The target is a type II toxin-antitoxin system toxin of the death-on-curing family, from Phyllobacteriaceae: MAGAKEPNWVPSSAAIGISLESHRLFGGAPPDIADDNRLNAALFRPVNKWLYETPSPDLFDLAAAYCFGIATTHPFTDGNKRVAYLVAVSFLQRNGVTCAPDQRDIFTMIMGVADGSVDEKTLADWFRKNEKPSERR

The starting binder is a nanobody (VHH): QVQLVESGGGLVQAGGSLRLSCAASGITFTLYIMGWYRQAPGKERELVAGIRYDGSKTYYADSVKGRFTISRDNAKNTVYLQMNSLKPEDTAVYYCAAFFGRSPDKDYWGQGTQVTVSS

Predicted complex (target, then binder):
């Protein structure tokens, strides 16, 4: 596949669904959208990066953009860190990439994003090193 | 002063076509990614289409792929949205937006133009 292939993006309805499923699976307060403009901005961040950057960002760069955007702009009333991670791995899955880091490592990385100790590039490299090989695609 | 002025909206029957235009002034247009958003009453604003500053890449929401085409004319500082095979669910206020790389403090928005698609 030449470099012209557009990634399969995460639409707002999917991000909202992930937010609801996250609460069911991991507990916490029931989420709601805190700000529609922030949600749209967070979901546009990877699209904007893909449109703007040369050379083209890879899928892990774009997953990090999803995660960083949601974790730092807080489009939901609660669970933004957890949703940020889940949206990012959902994006990877939609594009044929399985990413399965250890759960404690996930917590450490996402807390680092939220407190500013982990930048977007570091987050992208972390997703990249946690790819699991696809066996039957 | 930055201005984004949309035009071309109106009332059209289902199956018809419209072409929206957005004329930009007060920015260095060739540095900006241009986009079209829409907002129907009672719904969240959604990104419909985006186009890279040099026109080499485009984005479309799944709901409009194959029906809408975004383009830009950098000589005229204008972005277009060709809307074909219109459906009543395309009824919305359509907004032009300009985005400067990763700098959200330089995002600009137009006032919007109404598109109404009747059955």
């Amino acid at each position: 596949m030449a470099g012209a292939k557009e990634p399969n993006w995460v639409p707002s309805s999917a991000a909202i669904g992930i937010s609801l499923e996250s609460h069911r699976l991991f507990g916490g307060a029931p989420p709601d959208i805190a700000d529609d403009n922030r949600l749209n901005a967070a979901l546009f961040r990877p699209v904007n990066k893909w449109l703007y950057e040369t050379p083209s960002p890879d899928l892990f760069d774009l997953a990090a953009a999803y995660c960083f955007g949601i974790a730092t702009t807080h489009p939901f009333t609660d669970g933004n860190k957890r949703v940020a991670y889940l949206v990012a791995v959902s994006f990877l899955q939609r594009n044929g990439v399985t990413c399965a880091p250890d759960q404690r490592d996930i917590f450490t990385m996402i807390m680092g994003v939220a407190d500013g100790s982990v930048d977007e590039k570091t987050l992208a490299d972390w997703f990249r090193k946690n790819e699991k090989p696809s066996e039957r695609r | 002063q930055v201005q984004l002025v949309e035009s071309g909206g109106g009332l059209v029957q289902a199956g018809g076509s419209l072409r929206l235009s957005c004329a930009a002034s007060g920015i260095t247009f060739t540095l900006y990614i241009m986009g079209w958003y829409r907002q129907a009453p009672g719904k969240e604003r959604e990104l419909v289409a985006g186009i890279r500053y040099d026109g080499s890449k485009t984005y479309y929401a799944d709901s409009v792929k194959g029906r809408f085409t975004i383009s830009r004319d950098n000589a005229k500082n204008t972005v277009y949205l060709q809307m074909n095979s219109l459906k009543p669910e395309d009824t919305a206020v359509y907004y032009c937006a300009a985005f400067f790389g990763r700098s959200p403090d330089k995002d600009y928005w137009g006032q919007g133009t109404q598109v109404t698609v009747s059955s």

The site is largely helical. It centres on the target's stretch from D36 to Y52, which exposes F44, V47, W50, L51 and Y52, and extends to the nearby W9, S12, T54 and S56. The nanobody meets it with its three CDR loops and part of its framework. Residues are numbered sequentially along each chain, without an antibody numbering scheme.

All structures and binding outcomes here are predictions, with no affinity measurements behind them. Each variant is compared with the parent sequence, meaning the best design up to that point.

## Variant 1: K57W

The binder's K57, in CDR2, lies against target W50 and L51 and hydrogen-bonds to S56 and the W50 backbone. Tryptophan here is predicted to be very harmful. The variant has no reliable pose, but a rigid ring probably cannot copy lysine's combination of a flexible stem and a charged tip.

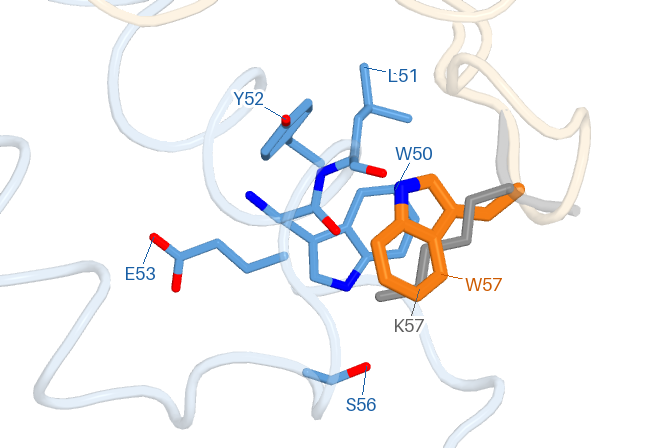
K57W overlaid on the parent's pose near target W50, L51 and S56, with the old side chain gray, the new one orange and target residues blue. The close-ups each come from a single predicted structure, whose polar contacts are dashed; the text goes by what most predictions agree on, which may be fewer bonds.

## Variant 2: G50A

G50, in the binder's CDR2, only grazes target L51. The mutation to alanine is computed to be favorable, and G50A joins the parent sequence. A50 lightly touches both F44 and L51 of the target, so its methyl group may fill a small hydrophobic gap while also stiffening the backbone.

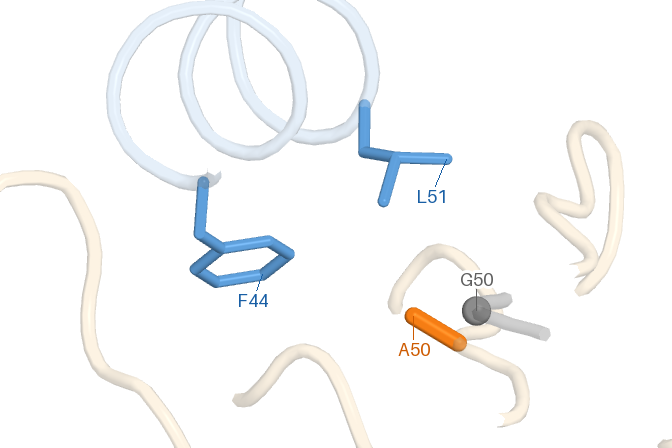
G50A with target F44 and L51.

## Variant 3: R102Y

In CDR3, the binder's R102 forms a salt bridge with target E53 but also sits near the like-charged K49. Swapping it for tyrosine is expected to hurt. Y102 rests against target R45, N48 and K49 and hydrogen-bonds to K49, yet these gains apparently do not repay the loss of arginine and its salt bridge.

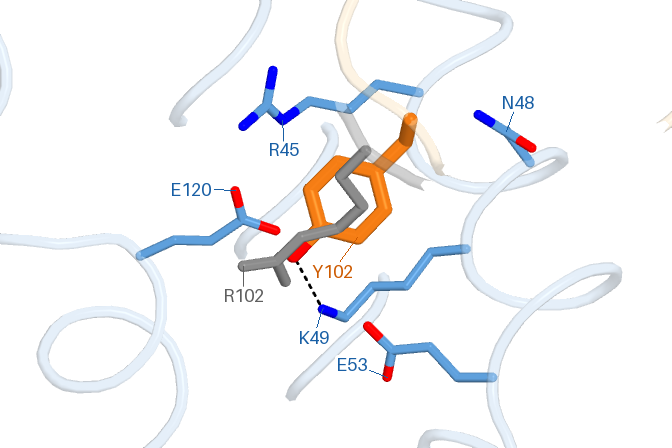
R102Y with target R45, N48, K49 and E53.

## Variant 4: Y53W

The binder's Y53, in CDR2, leans on target Y52. A tryptophan in its place is computed to be unfavorable. W53 touches the same residue, so the contacts do not explain the drop, although the larger ring evidently finds no additional partner.

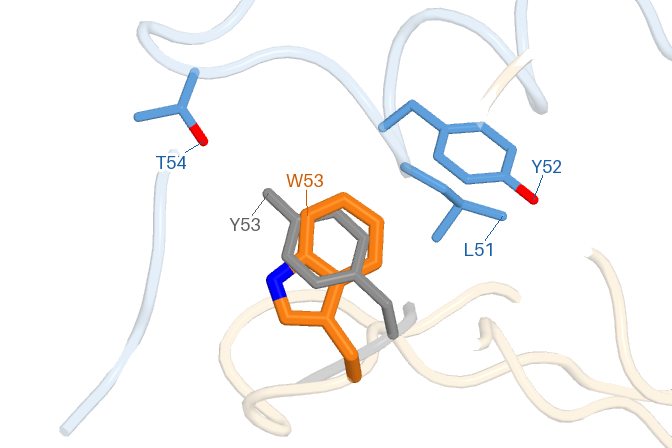
Y53W with target L51, Y52 and T54.

## Variant 5: L31F

L31, in the binder's CDR1, has no consistent contact with the target. Phenylalanine here is predicted to be harmful, and the complex can no longer be modelled with confidence. No lost side-chain contact accounts for this, though an effect on the loop's shape is possible.

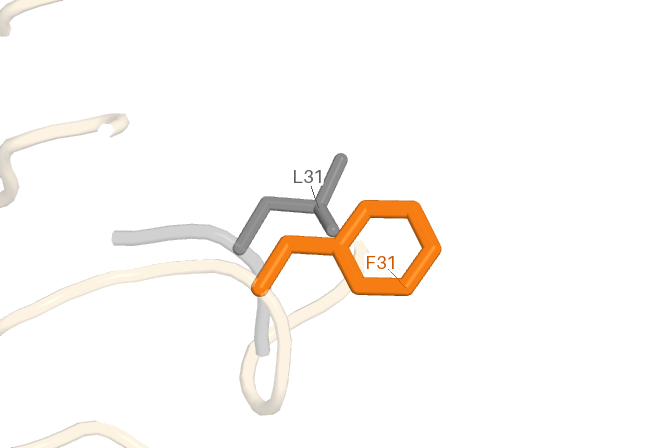
L31F, with no target residue close enough to be drawn.

## Variant 6: I33Y

The binder's I33, also in CDR1, nestles against target L51 and Y52. Replacing it with tyrosine is expected to hurt badly. No dependable pose emerges, and a plausible reason is that the long, polar-tipped ring overfills a space suited to a compact hydrophobic side chain.

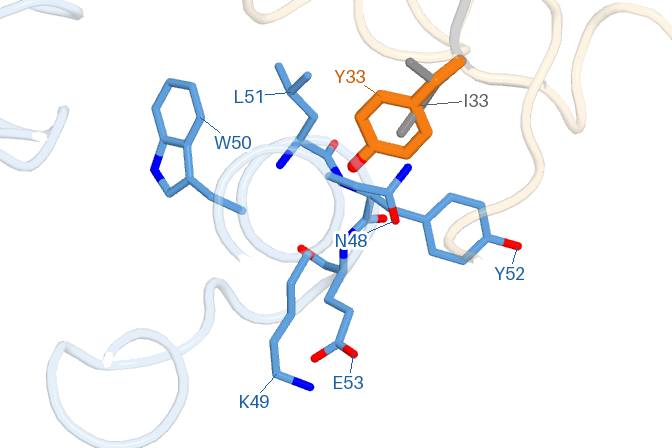
I33Y overlaid on the parent's pose, beside target N48 through E53.

## Variant 7: G101V

G101, in the binder's CDR3, hydrogen-bonds through its backbone to target N48. Valine is predicted to be tolerated, with no real gain, so the parent keeps glycine. V101 reaches target Y52 but loses the bond to N48, and the two changes may roughly cancel.

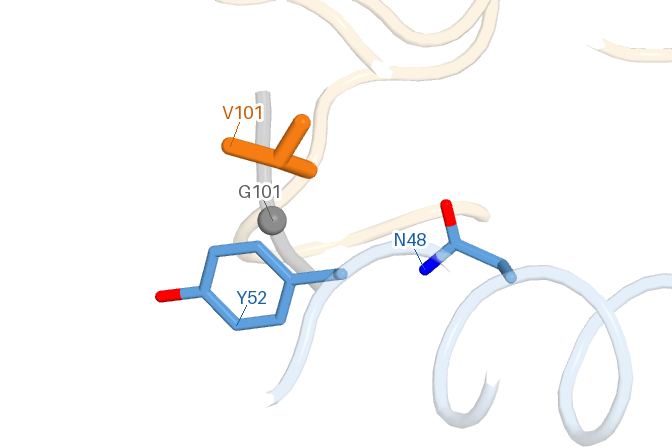
G101V with target N48 and Y52.

## Variant 8: R52F

The binder's R52, in CDR2, lies along target L51 and hydrogen-bonds to its backbone and to T54. The change to phenylalanine is predicted to be severely damaging, leaving the binder's placement uncertain. Phenylalanine offers hydrophobic surface but no hydrogen-bond donor, which suggests that arginine's polar end matters here.

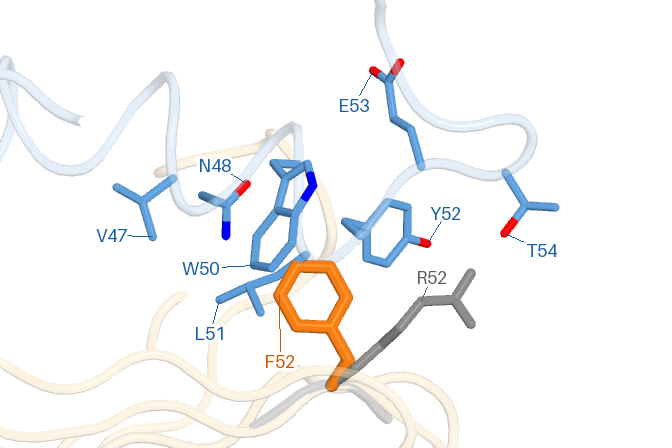
R52F overlaid on the parent's pose, near target L51, Y52 and T54.

## Variant 9: Y59N

Y59, in the binder's CDR2, covers target W9 and V47. Asparagine at this position is computed to be strongly unfavorable. There is no trustworthy pose to inspect, but a short amide is probably too small and too polar to cover these hydrophobic residues.

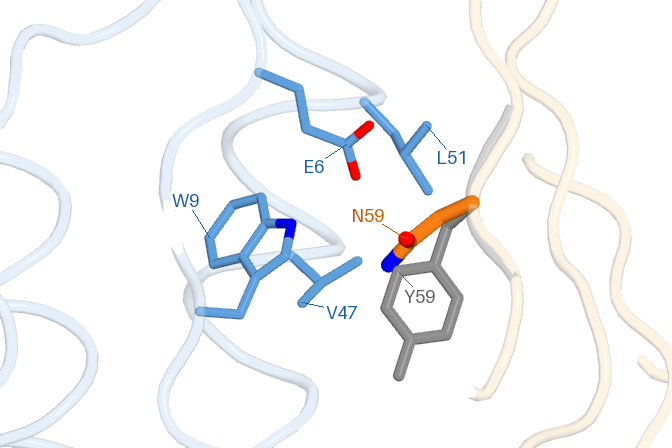
Y59N overlaid on the parent's pose, with target E6, W9, V47 and L51.

## Variant 10: K57S

This mutation puts serine in place of the binder's K57, which touches target W50, L51 and S56. It is predicted to be very harmful, and the model settles on no clear pose. Since a small residue fares poorly like the bulky tryptophan, crowding alone is an unlikely explanation. Serine can hydrogen-bond, but presumably lacks the reach.

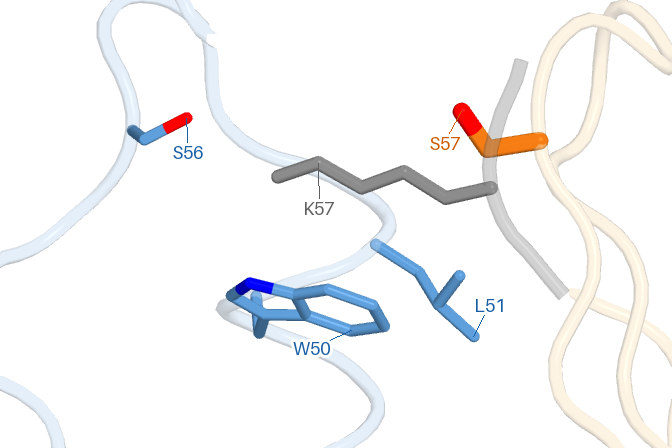
K57S with target W50, L51 and S56.

## Variant 11: F99M

The binder's F99, in CDR3, sits against target F44. Methionine is predicted to be harmless but no better, and it is not carried forward. M99 keeps the F44 contact, suggesting that this spot needs hydrophobic bulk more than an aromatic ring.

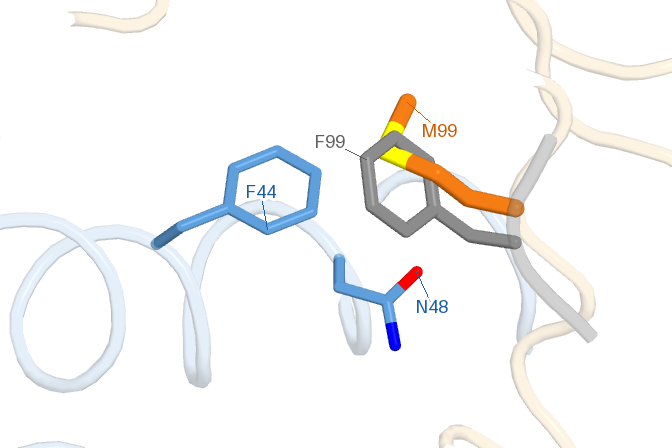
F99M with target F44 and N48.

## Variant 12: K57L

Leucine now replaces the binder's K57, whose contacts include packing with target W50 and L51 and a hydrogen bond to the W50 backbone. This is expected to hurt greatly, and again the pose is unresolved. Hydrophobic contact alone seems insufficient. Tryptophan, serine and leucine all lack a long, flexible chain ending in a positive charge, which is probably what this position needs.

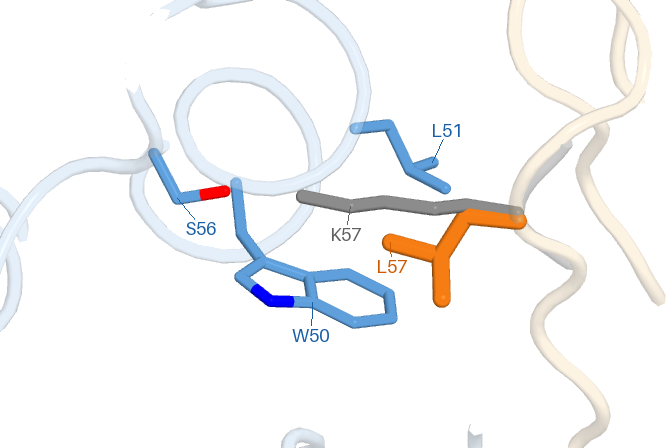
K57L overlaid on the parent's pose, with target W50, L51 and S56.

## Variant 13: D107N

D107, in the binder's CDR3, makes no lasting contact with the target. Its neutral counterpart, asparagine, is predicted to be advantageous, and the parent now carries G50A and D107N. N107 also stays clear of the target, but the binder's P104 gains contacts with target F44 and N48. The benefit thus looks indirect, perhaps because removing the charge lets CDR3 settle differently.

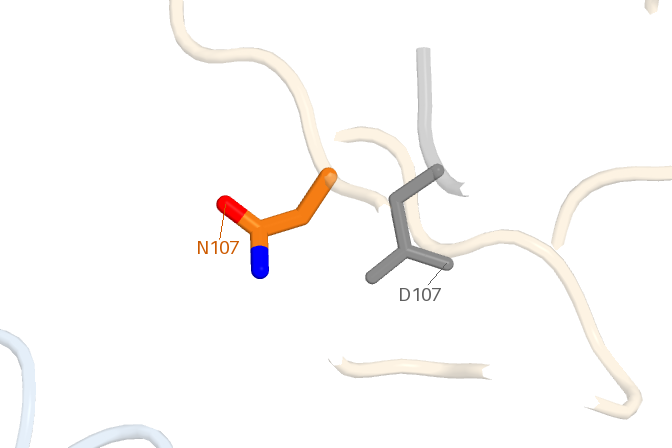
D107N, with no target residue near enough to be shown.

## Variant 14: P104I

The binder's P104, in CDR3, now touches target F44 and N48. With isoleucine the predicted outcome is about neutral, so proline stays. I104 keeps both contacts and adds target R45, while the backbone of binder R102 gains a hydrogen bond to N48. The extra contacts bring no net benefit, possibly because proline's rigidity is lost.

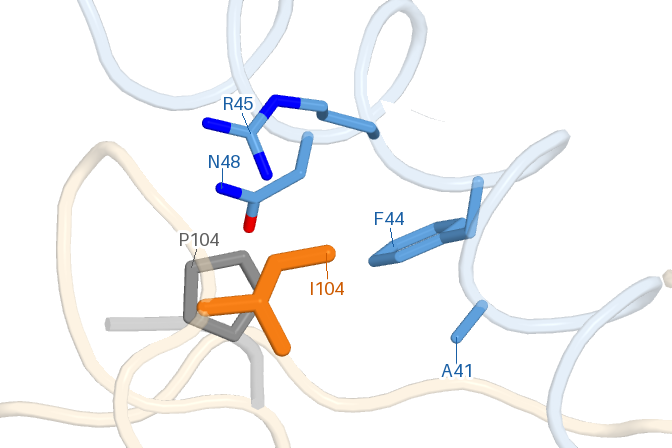
P104I with target A41, F44, R45 and N48.

## Variant 15: G101S

Serine replaces the binder's G101, whose backbone hydrogen-bonds to target N48. The mutation is predicted to be very helpful and enters the parent sequence. S101 keeps that bond and also touches target Y52, whereas valine traded one for the other. Its smaller, unbranched side chain may let the backbone stay in place.

The wider interface shifts too, and may share in the gain. Binder I33 reaches target F44, and binder R45 hydrogen-bonds to target N37 and, through its backbone, to S12. Meanwhile, binder R52 and K57 lose their bonds to target T54 and S56, and binder P104 leaves target F44.

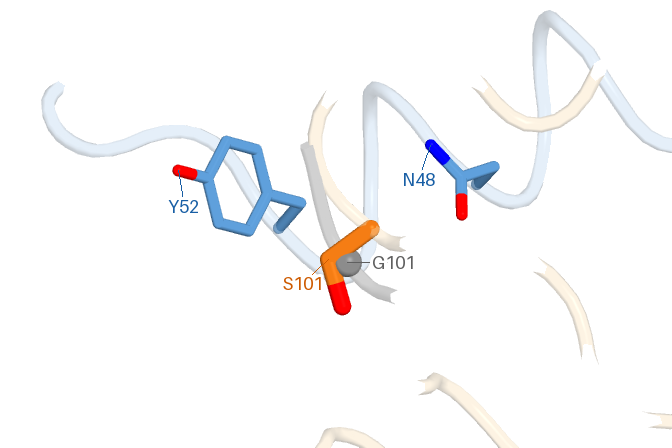
G101S with target N48 and Y52.

## What the target favors

The best design overall carries G50A, D107N and G101S: QVQLVESGGGLVQAGGSLRLSCAASGITFTLYIMGWYRQAPGKERELVAAIRYDGSKTYYADSVKGRFTISRDNAKNTVYLQMNSLKPEDTAVYYCAAFFSRSPDKNYWGQGTQVTVSS

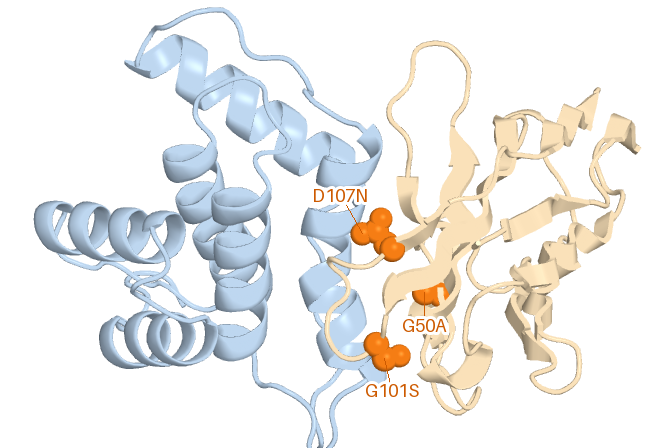
The whole final complex, with the target pale blue, the binder pale orange and the side chains that differ from the start as orange spheres.

This design has a confidently modelled interface and is predicted to bind far better than the start.

The predictions favor hydrophobic cover for the target's F44, L51 and Y52. On the binder, that means compact isoleucine at 33, alanine at 50, tyrosine at 53, and phenylalanine or methionine at 99. Tyrosine at 59 does the same job for target W9 and V47.

They also favor long, positively charged donors at binder positions 52 and 57. R52 and K57 hydrogen-bond to the target backbone from W50 to Y52, and these bonds remain in the final design while those to T54 and S56 do not. In CDR3, the preference is for serine at 101, arginine over tyrosine at 102, and asparagine over aspartate at 107, with proline or isoleucine at 104. Framework contacts around target N37 and N40 complete the interface, along with salt bridges from binder K65 to target E6 and binder D105 to target R45, though none of these is tested by mutation.

The predictions argue against larger rings at binder positions 31, 33 and 53, a small polar residue at 59, and uncharged replacements at 52 or 57. This target appears to favor small adjustments that leave the backbone hydrogen bonds and hydrophobic contacts in place.